# Minibinder variants against bacterial dihydrofolate reductase

Target, bacterial dihydrofolate reductase: MIASIVAYDRNRTIGNHGDIPWQGKMRADARYFRDMTLGHPVIMGRGTYEAMGRLLPGRPNIIVTHHNLSVDGGIIVKSLQDAYREANKFDDTVFVIGGGQIYEAAMETIDTIYATEMDAHTEGDAHFPAIDLTKWREISREHHDADEQNIYNYDFVEYTRIYKNTE

Starting binder: SVDYYYGARFDAAQYKKDYADVLDVHEAAIKSGLLSRSYKRRLARILRTFIALGPEPYKGRAREILAMVEKALQ

A model of the two together, with the target as the first chain:
Amino acid sequence: MIASIVAYDRNRTIGNHGDIPWQGKMRADARYFRDMTLGHPVIMGRGTYEAMGRLLPGRPNIIVTHHNLSVDGGIIVKSLQDAYREANKFDDTVFVIGGGQIYEAAMETIDTIYATEMDAHTEGDAHFPAIDLTKWREISREHHDADEQNIYNYDFVEYTRIYKNTE
Amino acid sequence: SVDYYYGARFDAAQYKKDYADVLDVHEAAIKSGLLSRSYKRRLARILRTFIALGPEPYKGRAREILAMVEKALQ
Repeated sequence: MIASIVAYDRNRTIGNHGDIPWQGKMRADARYFRDMTLGHPVIMGRGTYEAMGRLLPGRPNIIVTHHNLSVDGGIIVKSLQDAYREANKFDDTVFVIGGGQIYEAAMETIDTIYATEMDAHTEGDAHFPAIDLTKWREISREHHDADEQNIYNYDFVEYTRIYKNTE
Repeated sequence: SVDYYYGARFDAAQYKKDYADVLDVHEAAIKSGLLSRSYKRRLARILRTFIALGPEPYKGRAREILAMVEKALQ
């Protein structure tokens, strides 16, 4: 399985100038992300790596960039296809974790989207691609209300690719 | 749950980059005999990643802990 995992607001906003608008304010999403990805390869663009400032522990970290980048304990590749090849050396389950350019490039290769859909409108300049419901089916939605650790209402949503025979 | 307790200790040790404590947590977790089968499989993947990409001085001990996990999954 190759999946994108992402959190976005009502306009599919994922970031603003490298910041996550809800950083540290949506504990359930941070836990969900960790629980889904821990022990599996994660694929990211250089911008996402730089914004995090660290490798994610307990996971092979694969960074897609054409820049000369050296990260102790990280795997650097120049393409998404090379990222998949490196990731599959570790596990069959692989997560694409952003940013916007990598999410867009991955839309043609992933089979699953794990989305945290936040009931919010935030300012941002980075977005997750539109999910075309002729190509993607929502297979589950789990609603959660805001609480002391989560400032917005949110849904954990799973989308799977629709494979259509054209013959 | 026991899975949550050891998961939280792993996160704290890894955040500090205290690799000896990371391995102490993993070893205590498997020796407890109380981890779910799902968590044991996850722990095996975490340890394989650590052996492949982690700091060399700790890899020998990581391999020993992985062997305990694999035996428990038999």

All structures and binding changes described here are computational predictions, not experimental observations.

## A8D

Predicted binding to the target after A8D is greatly reduced. Binder A8, in helix 1, has no stable contact with the target, and with a negatively charged aspartate in its place the binder cannot be positioned reliably. The contacts do not explain why this sequence takes the replacement so badly. The starting design remains the baseline.

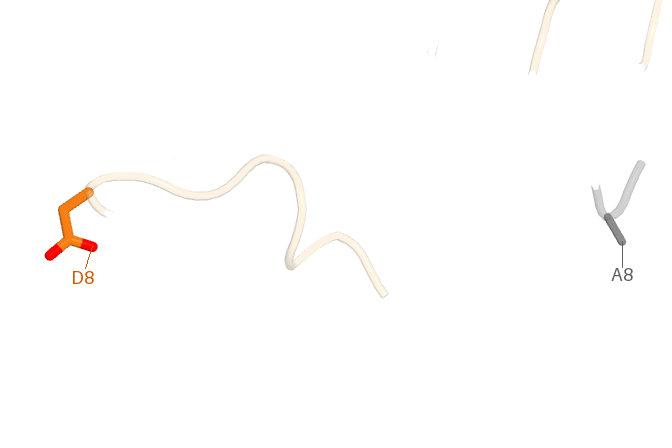
A8D overlaid on the baseline pose, with the old side chain gray and the new one orange; target residues, blue in close-ups, are too distant to appear here. The close-ups each come from a single predicted structure, whose polar contacts are dashed; only those that persist from model to model count as bonds in the text.

## D11A and L53V

D11A with L53V gives a much worse predicted binder. In the baseline, D11 in helix 1 forms a salt bridge with target R34, while L53 in helix 3 rests against target P60, I75 and F90. The variant has no dependable binding geometry. Alanine cannot form the salt bridge, and valine may be too short to cover the hydrophobic patch, so either replacement could be responsible. Neither is kept.

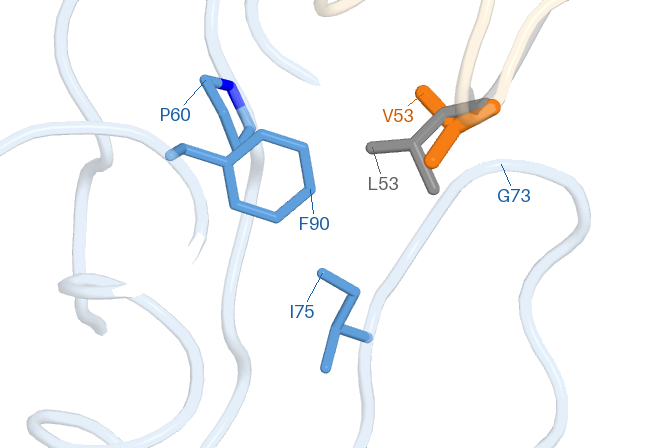
L53V overlaid on the baseline pose, with target P60, G73, I75 and F90.

## D11I and R45K

In simulations of the complex, the D11I/R45K variant binds far more favorably than the baseline. Binder I11 gives up the salt bridge but still lies against target R34 and also reaches P57. In helix 3, binder R45 hydrogen bonds to target H40 and the G39 backbone; K45 stays against G39 and instead forms a salt bridge with target D91.

Elsewhere, binder Y4 gains contact with target R34, and binder Y15 with target P57. Binder R42 adds a hydrogen bond to the target L38 backbone and no longer sits near the like charge of R34. More nonpolar contact and better charge pairing plausibly both help, though their shares cannot be separated. Both replacements enter the baseline.

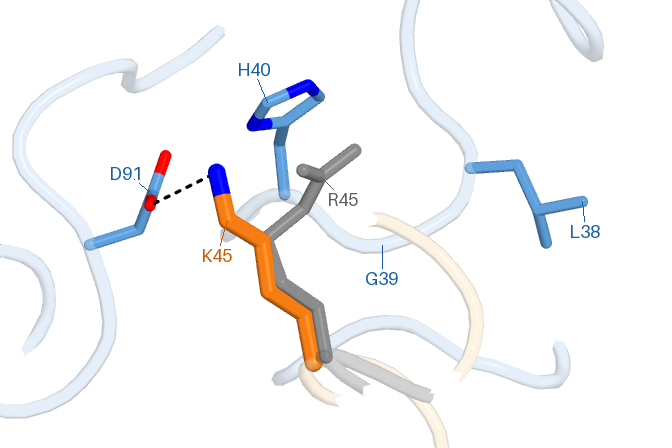
R45K with target L38, G39, H40 and D91.

## Y4R

With Y4R included, the binder is expected to underperform the baseline by a wide margin. Binder Y4, near the start of helix 1, lies against target R31 and R34, and the variant finds no convincing placement. An aromatic ring can sit comfortably along arginine side chains, whereas another positive charge is probably repelled by them. Y4 stays.

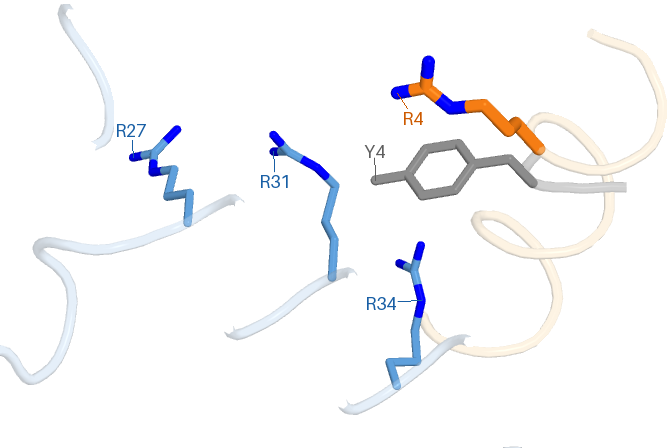
Y4R with target R27, R31 and R34.

## Y15W

Modelled binding deteriorates sharply after Y15W. Binder Y15 in helix 1 contacts target R54 and P57, but with tryptophan the arrangement of the complex becomes uncertain. Aromatic character alone is evidently not enough, and the larger ring system may fit poorly against this target loop. The baseline keeps Y15.

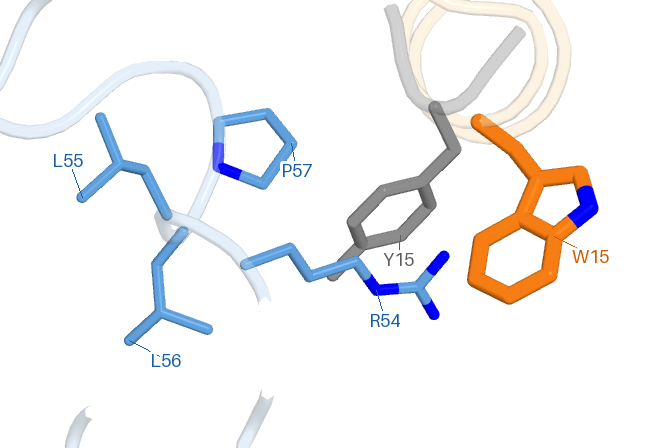
Y15W overlaid on the baseline pose, with target R54, L55, L56 and P57.

## Y4K and Y15Q

Computed binding after Y4K and Y15Q is much reduced. The pair removes two rings from helix 1, one against target R31 and R34 and the other against target R54 and P57, and no reliable complex emerges. Lysine may be repelled by the arginines, and glutamine may cover the proline less well, but neither effect is isolated. Both replacements are dropped.

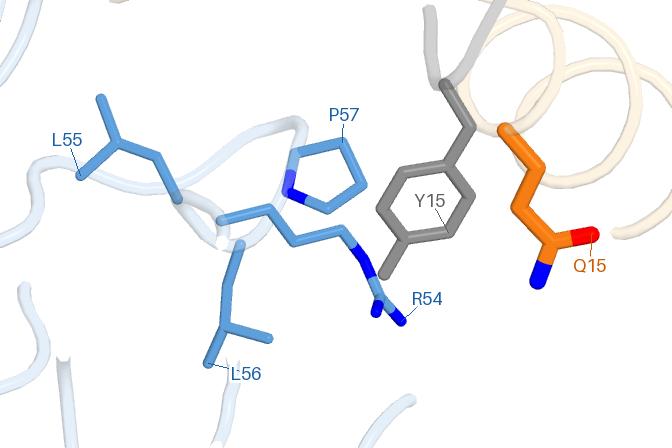
Y15Q with target R54, L55, L56 and P57.

## Q14R and I46N

Q14R with I46N makes for a far worse binder in the prediction. Binder Q14 in helix 1 touches target P57, and binder I46 in helix 3 sits on target L38 and G58. The variant's placement is too uncertain to assign new contacts. A polar asparagine probably suits the leucine poorly, although the longer, charged side chain at position 14 could also contribute. The baseline is unchanged.

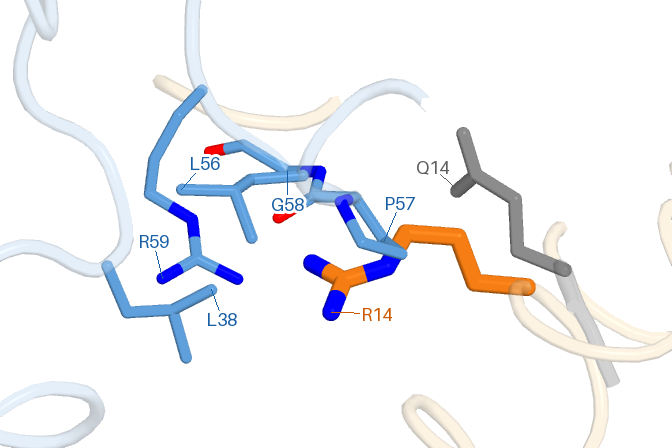
Q14R overlaid on the baseline pose, with target L38, L56, P57, G58 and R59.

## G7E

In the modelled complex, the G7E variant binds more favorably than the baseline. Binder G7 in helix 1 has no persistent target contact in the baseline. Glutamate forms a salt bridge with target R34 and lies against target L38. These gains appear to outweigh its closeness to negatively charged target D35 and the loss of contact between binder Y4 and R34. Replacing glycine may also steady the helix. G7E is carried forward.

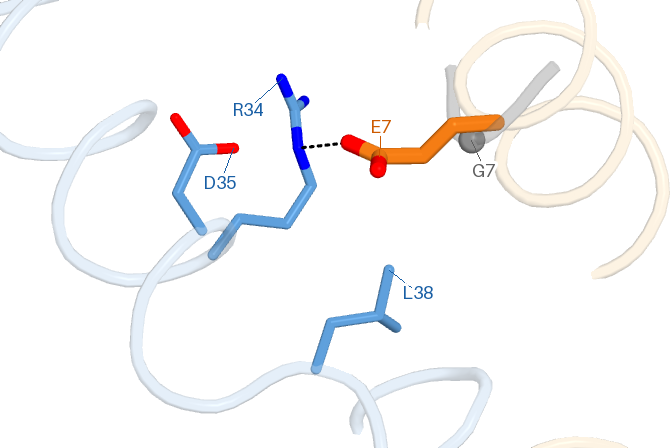
G7E with target R34, D35 and L38.

## I46M and T49L

A binder carrying I46M and T49L is predicted to fall far short of the baseline. These helix 3 positions lie about a turn apart, with I46 against target L38 and G58, and T49 against target R59 and P60. The variant settles into no clear binding mode. Methionine is longer and leucine bulkier than the residues they replace, so one or both may crowd the target surface. Neither is retained.

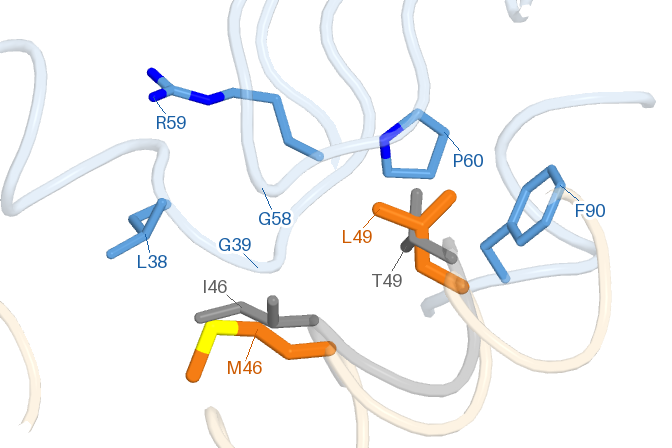
I46M and T49L with target L38, G39, G58, R59, P60 and F90.

## A8D and D21K

Predicted binding improves after A8D and D21K. Where alanine has no lasting contact, binder D8 forms a salt bridge with target R34. Binder Y4 also gains contact with target D35, including a hydrogen bond. Position 21, in binder helix 2, makes no stable target contact as either residue.

The salt bridge is the more visible explanation, but an indirect contribution from D21K cannot be excluded. A8D alone does badly in the starting design, so its effect seems to depend on the surrounding sequence; one possibility is that D11, a helical turn away in that design, disfavors another aspartate. Both replacements join the baseline.

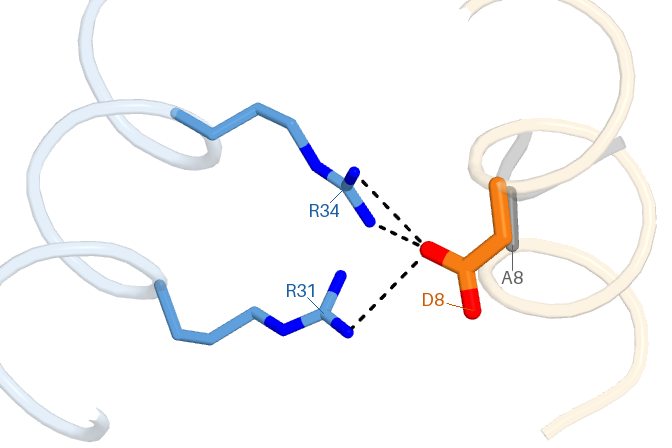
A8D with target R31 and R34.

## Y15N and R42K

Expected binding after Y15N and R42K is essentially unchanged. Binder N15 loses the tyrosine's contact with target P57 but stays against target R54 and adds a hydrogen bond to it. In helix 3, binder K42 still touches target L38 and bonds to the target D35 backbone, but lacks arginine's bond to the L38 backbone. The effects may be small or may cancel. The baseline keeps Y15 and R42.

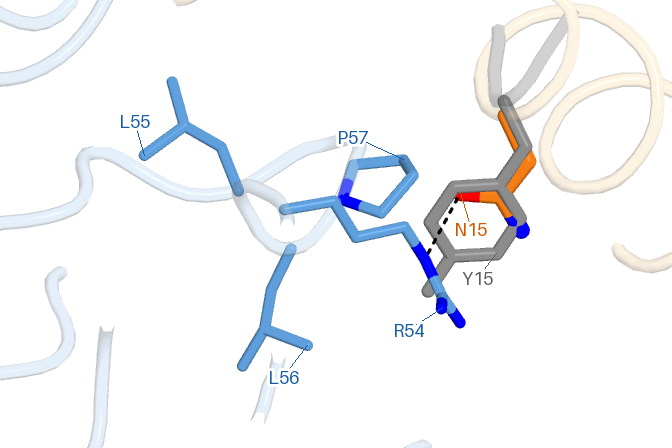
Y15N with target R54, L55, L56 and P57.

## A52R and L53N

A52R with L53N yields a much poorer computed binder. Both helix 3 residues contact target F90 in the baseline, and binder L53 also covers target P60, G73 and I75. No trustworthy pose results for the variant. Charged and polar side chains are probably a poor match for this largely hydrophobic patch, though the loss cannot be assigned to either alone. Both are discarded.

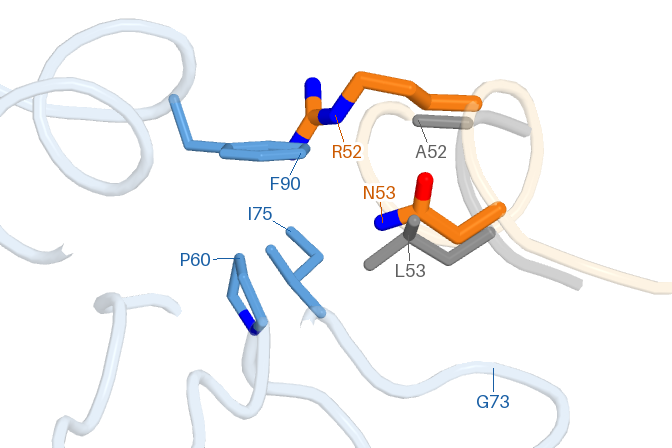
A52R and L53N overlaid on the baseline pose, with target P60, G73, I75 and F90.

## I46Q

In simulations, the I46Q variant binds far less favorably than the baseline. Glutamine touches target L38 and G58 just as isoleucine does, while binder R42 loses its hydrogen bond to the target D35 backbone. The likely cost is a polar amide shedding water to sit against a nonpolar surface, so keeping the same neighbors need not preserve a good interaction. I46 stays.

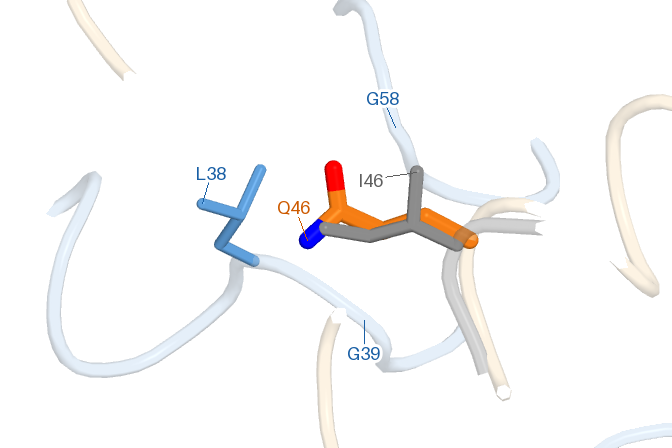
I46Q with target L38, G39 and G58.

## R41E and R42K

With R41E and R42K included, the binder is expected to track the baseline closely. Position 41 in helix 3 has no regular target partner with either charge. Binder K42 again holds the target D35 backbone and touches target L38 without bonding to its backbone, and binder F10 loses contact with target P57. These losses appear to cost little, but neither replacement is adopted.

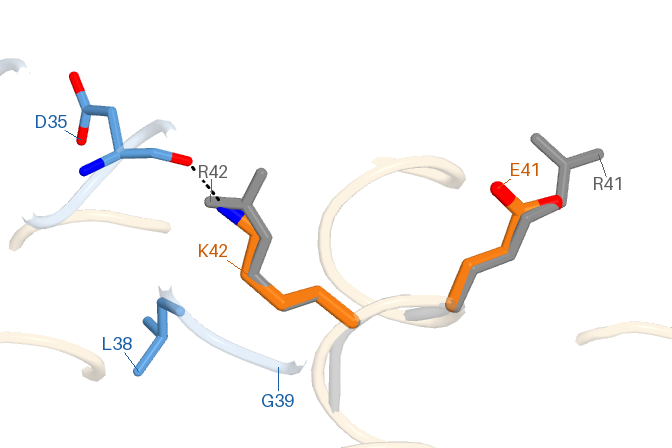
R41E and R42K with target D35, L38 and G39.

## D8A and L53K

Computed binding deteriorates severely after D8A and L53K. Alanine removes binder D8's salt bridge with target R34, and lysine puts a charge where binder L53 meets target P60, G73, I75 and F90. The variant lacks a well-defined position on the target. Either change could contribute, and the result fits a preference for leucine at 53 without proving it. The baseline stands.

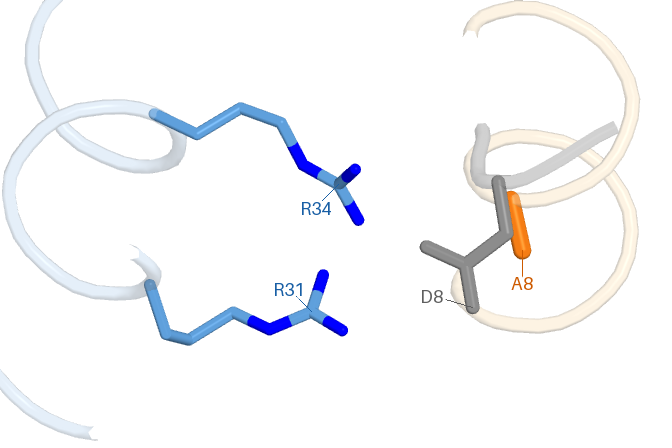
D8A overlaid on the baseline pose, with target R31 and R34.

## Y4K and E7M

Predicted binding after Y4K and E7M is reduced. Binder Y4 lies against target R31 and hydrogen bonds to target D35, whereas K4 only grazes R31. Binder M7 contacts target R34 and L38 but cannot form glutamate's salt bridge, and binder F10 loses contact with target P57. Removing the negative charge near D35 apparently does not make up for these losses. Neither replacement is kept.

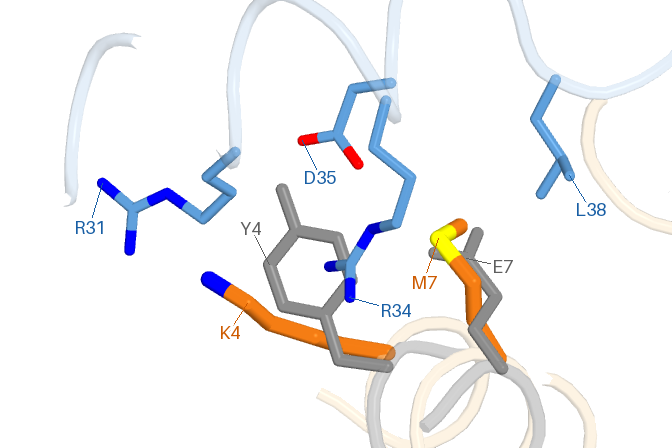
Y4K and E7M with target R31, R34, D35 and L38.

## Final design: G7E, A8D, D11I, D21K and R45K

The best design overall is the baseline reached with A8D and D21K. It is predicted to bind far better than the starting binder, and its interface is modelled with confidence.

Final binder: SVDYYYEDRFIAAQYKKDYAKVLDVHEAAIKSGLLSRSYKRRLAKILRTFIALGPEPYKGRAREILAMVEKALQ

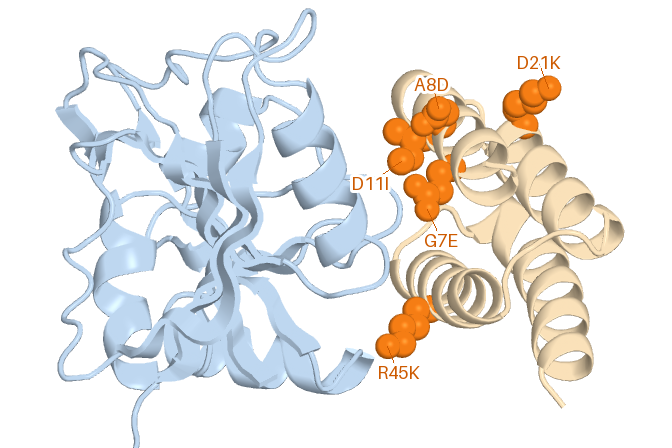
The final complex, with the target pale blue, the binder pale orange and the side chains that differ from the start as orange spheres.

## What this target wants from a binder

On binder helix 1, the predictions favor acidic residues at 7 and 8 that pair with target R34, together with a hydrophobic isoleucine at 11 spanning target R34 and P57. The support for E7 is direct, while that for D8 depends on the background. Tyrosine suits position 4, against target R31 and D35. Binder F10, Q14 and Y15 gather around target P57, and asparagine at 15 is tolerated alongside R42K.

On helix 3, they favor arginine or lysine at 42 to bond with the target backbone, and lysine at 45 to pair with target D91. Isoleucine at 46 covers target L38 and G58, and a compact threonine at 49 meets target R59 and P60. Nonpolar A52 and L53 complete the interface at the patch around target F90.

The predictions argue against a positive charge at binder position 4, tryptophan at 15 and polar amides at 46. On the evidence of paired replacements only, they also disfavor enlarging 46 and 49 together, shortening 53, and placing polar or charged side chains at 52 and 53.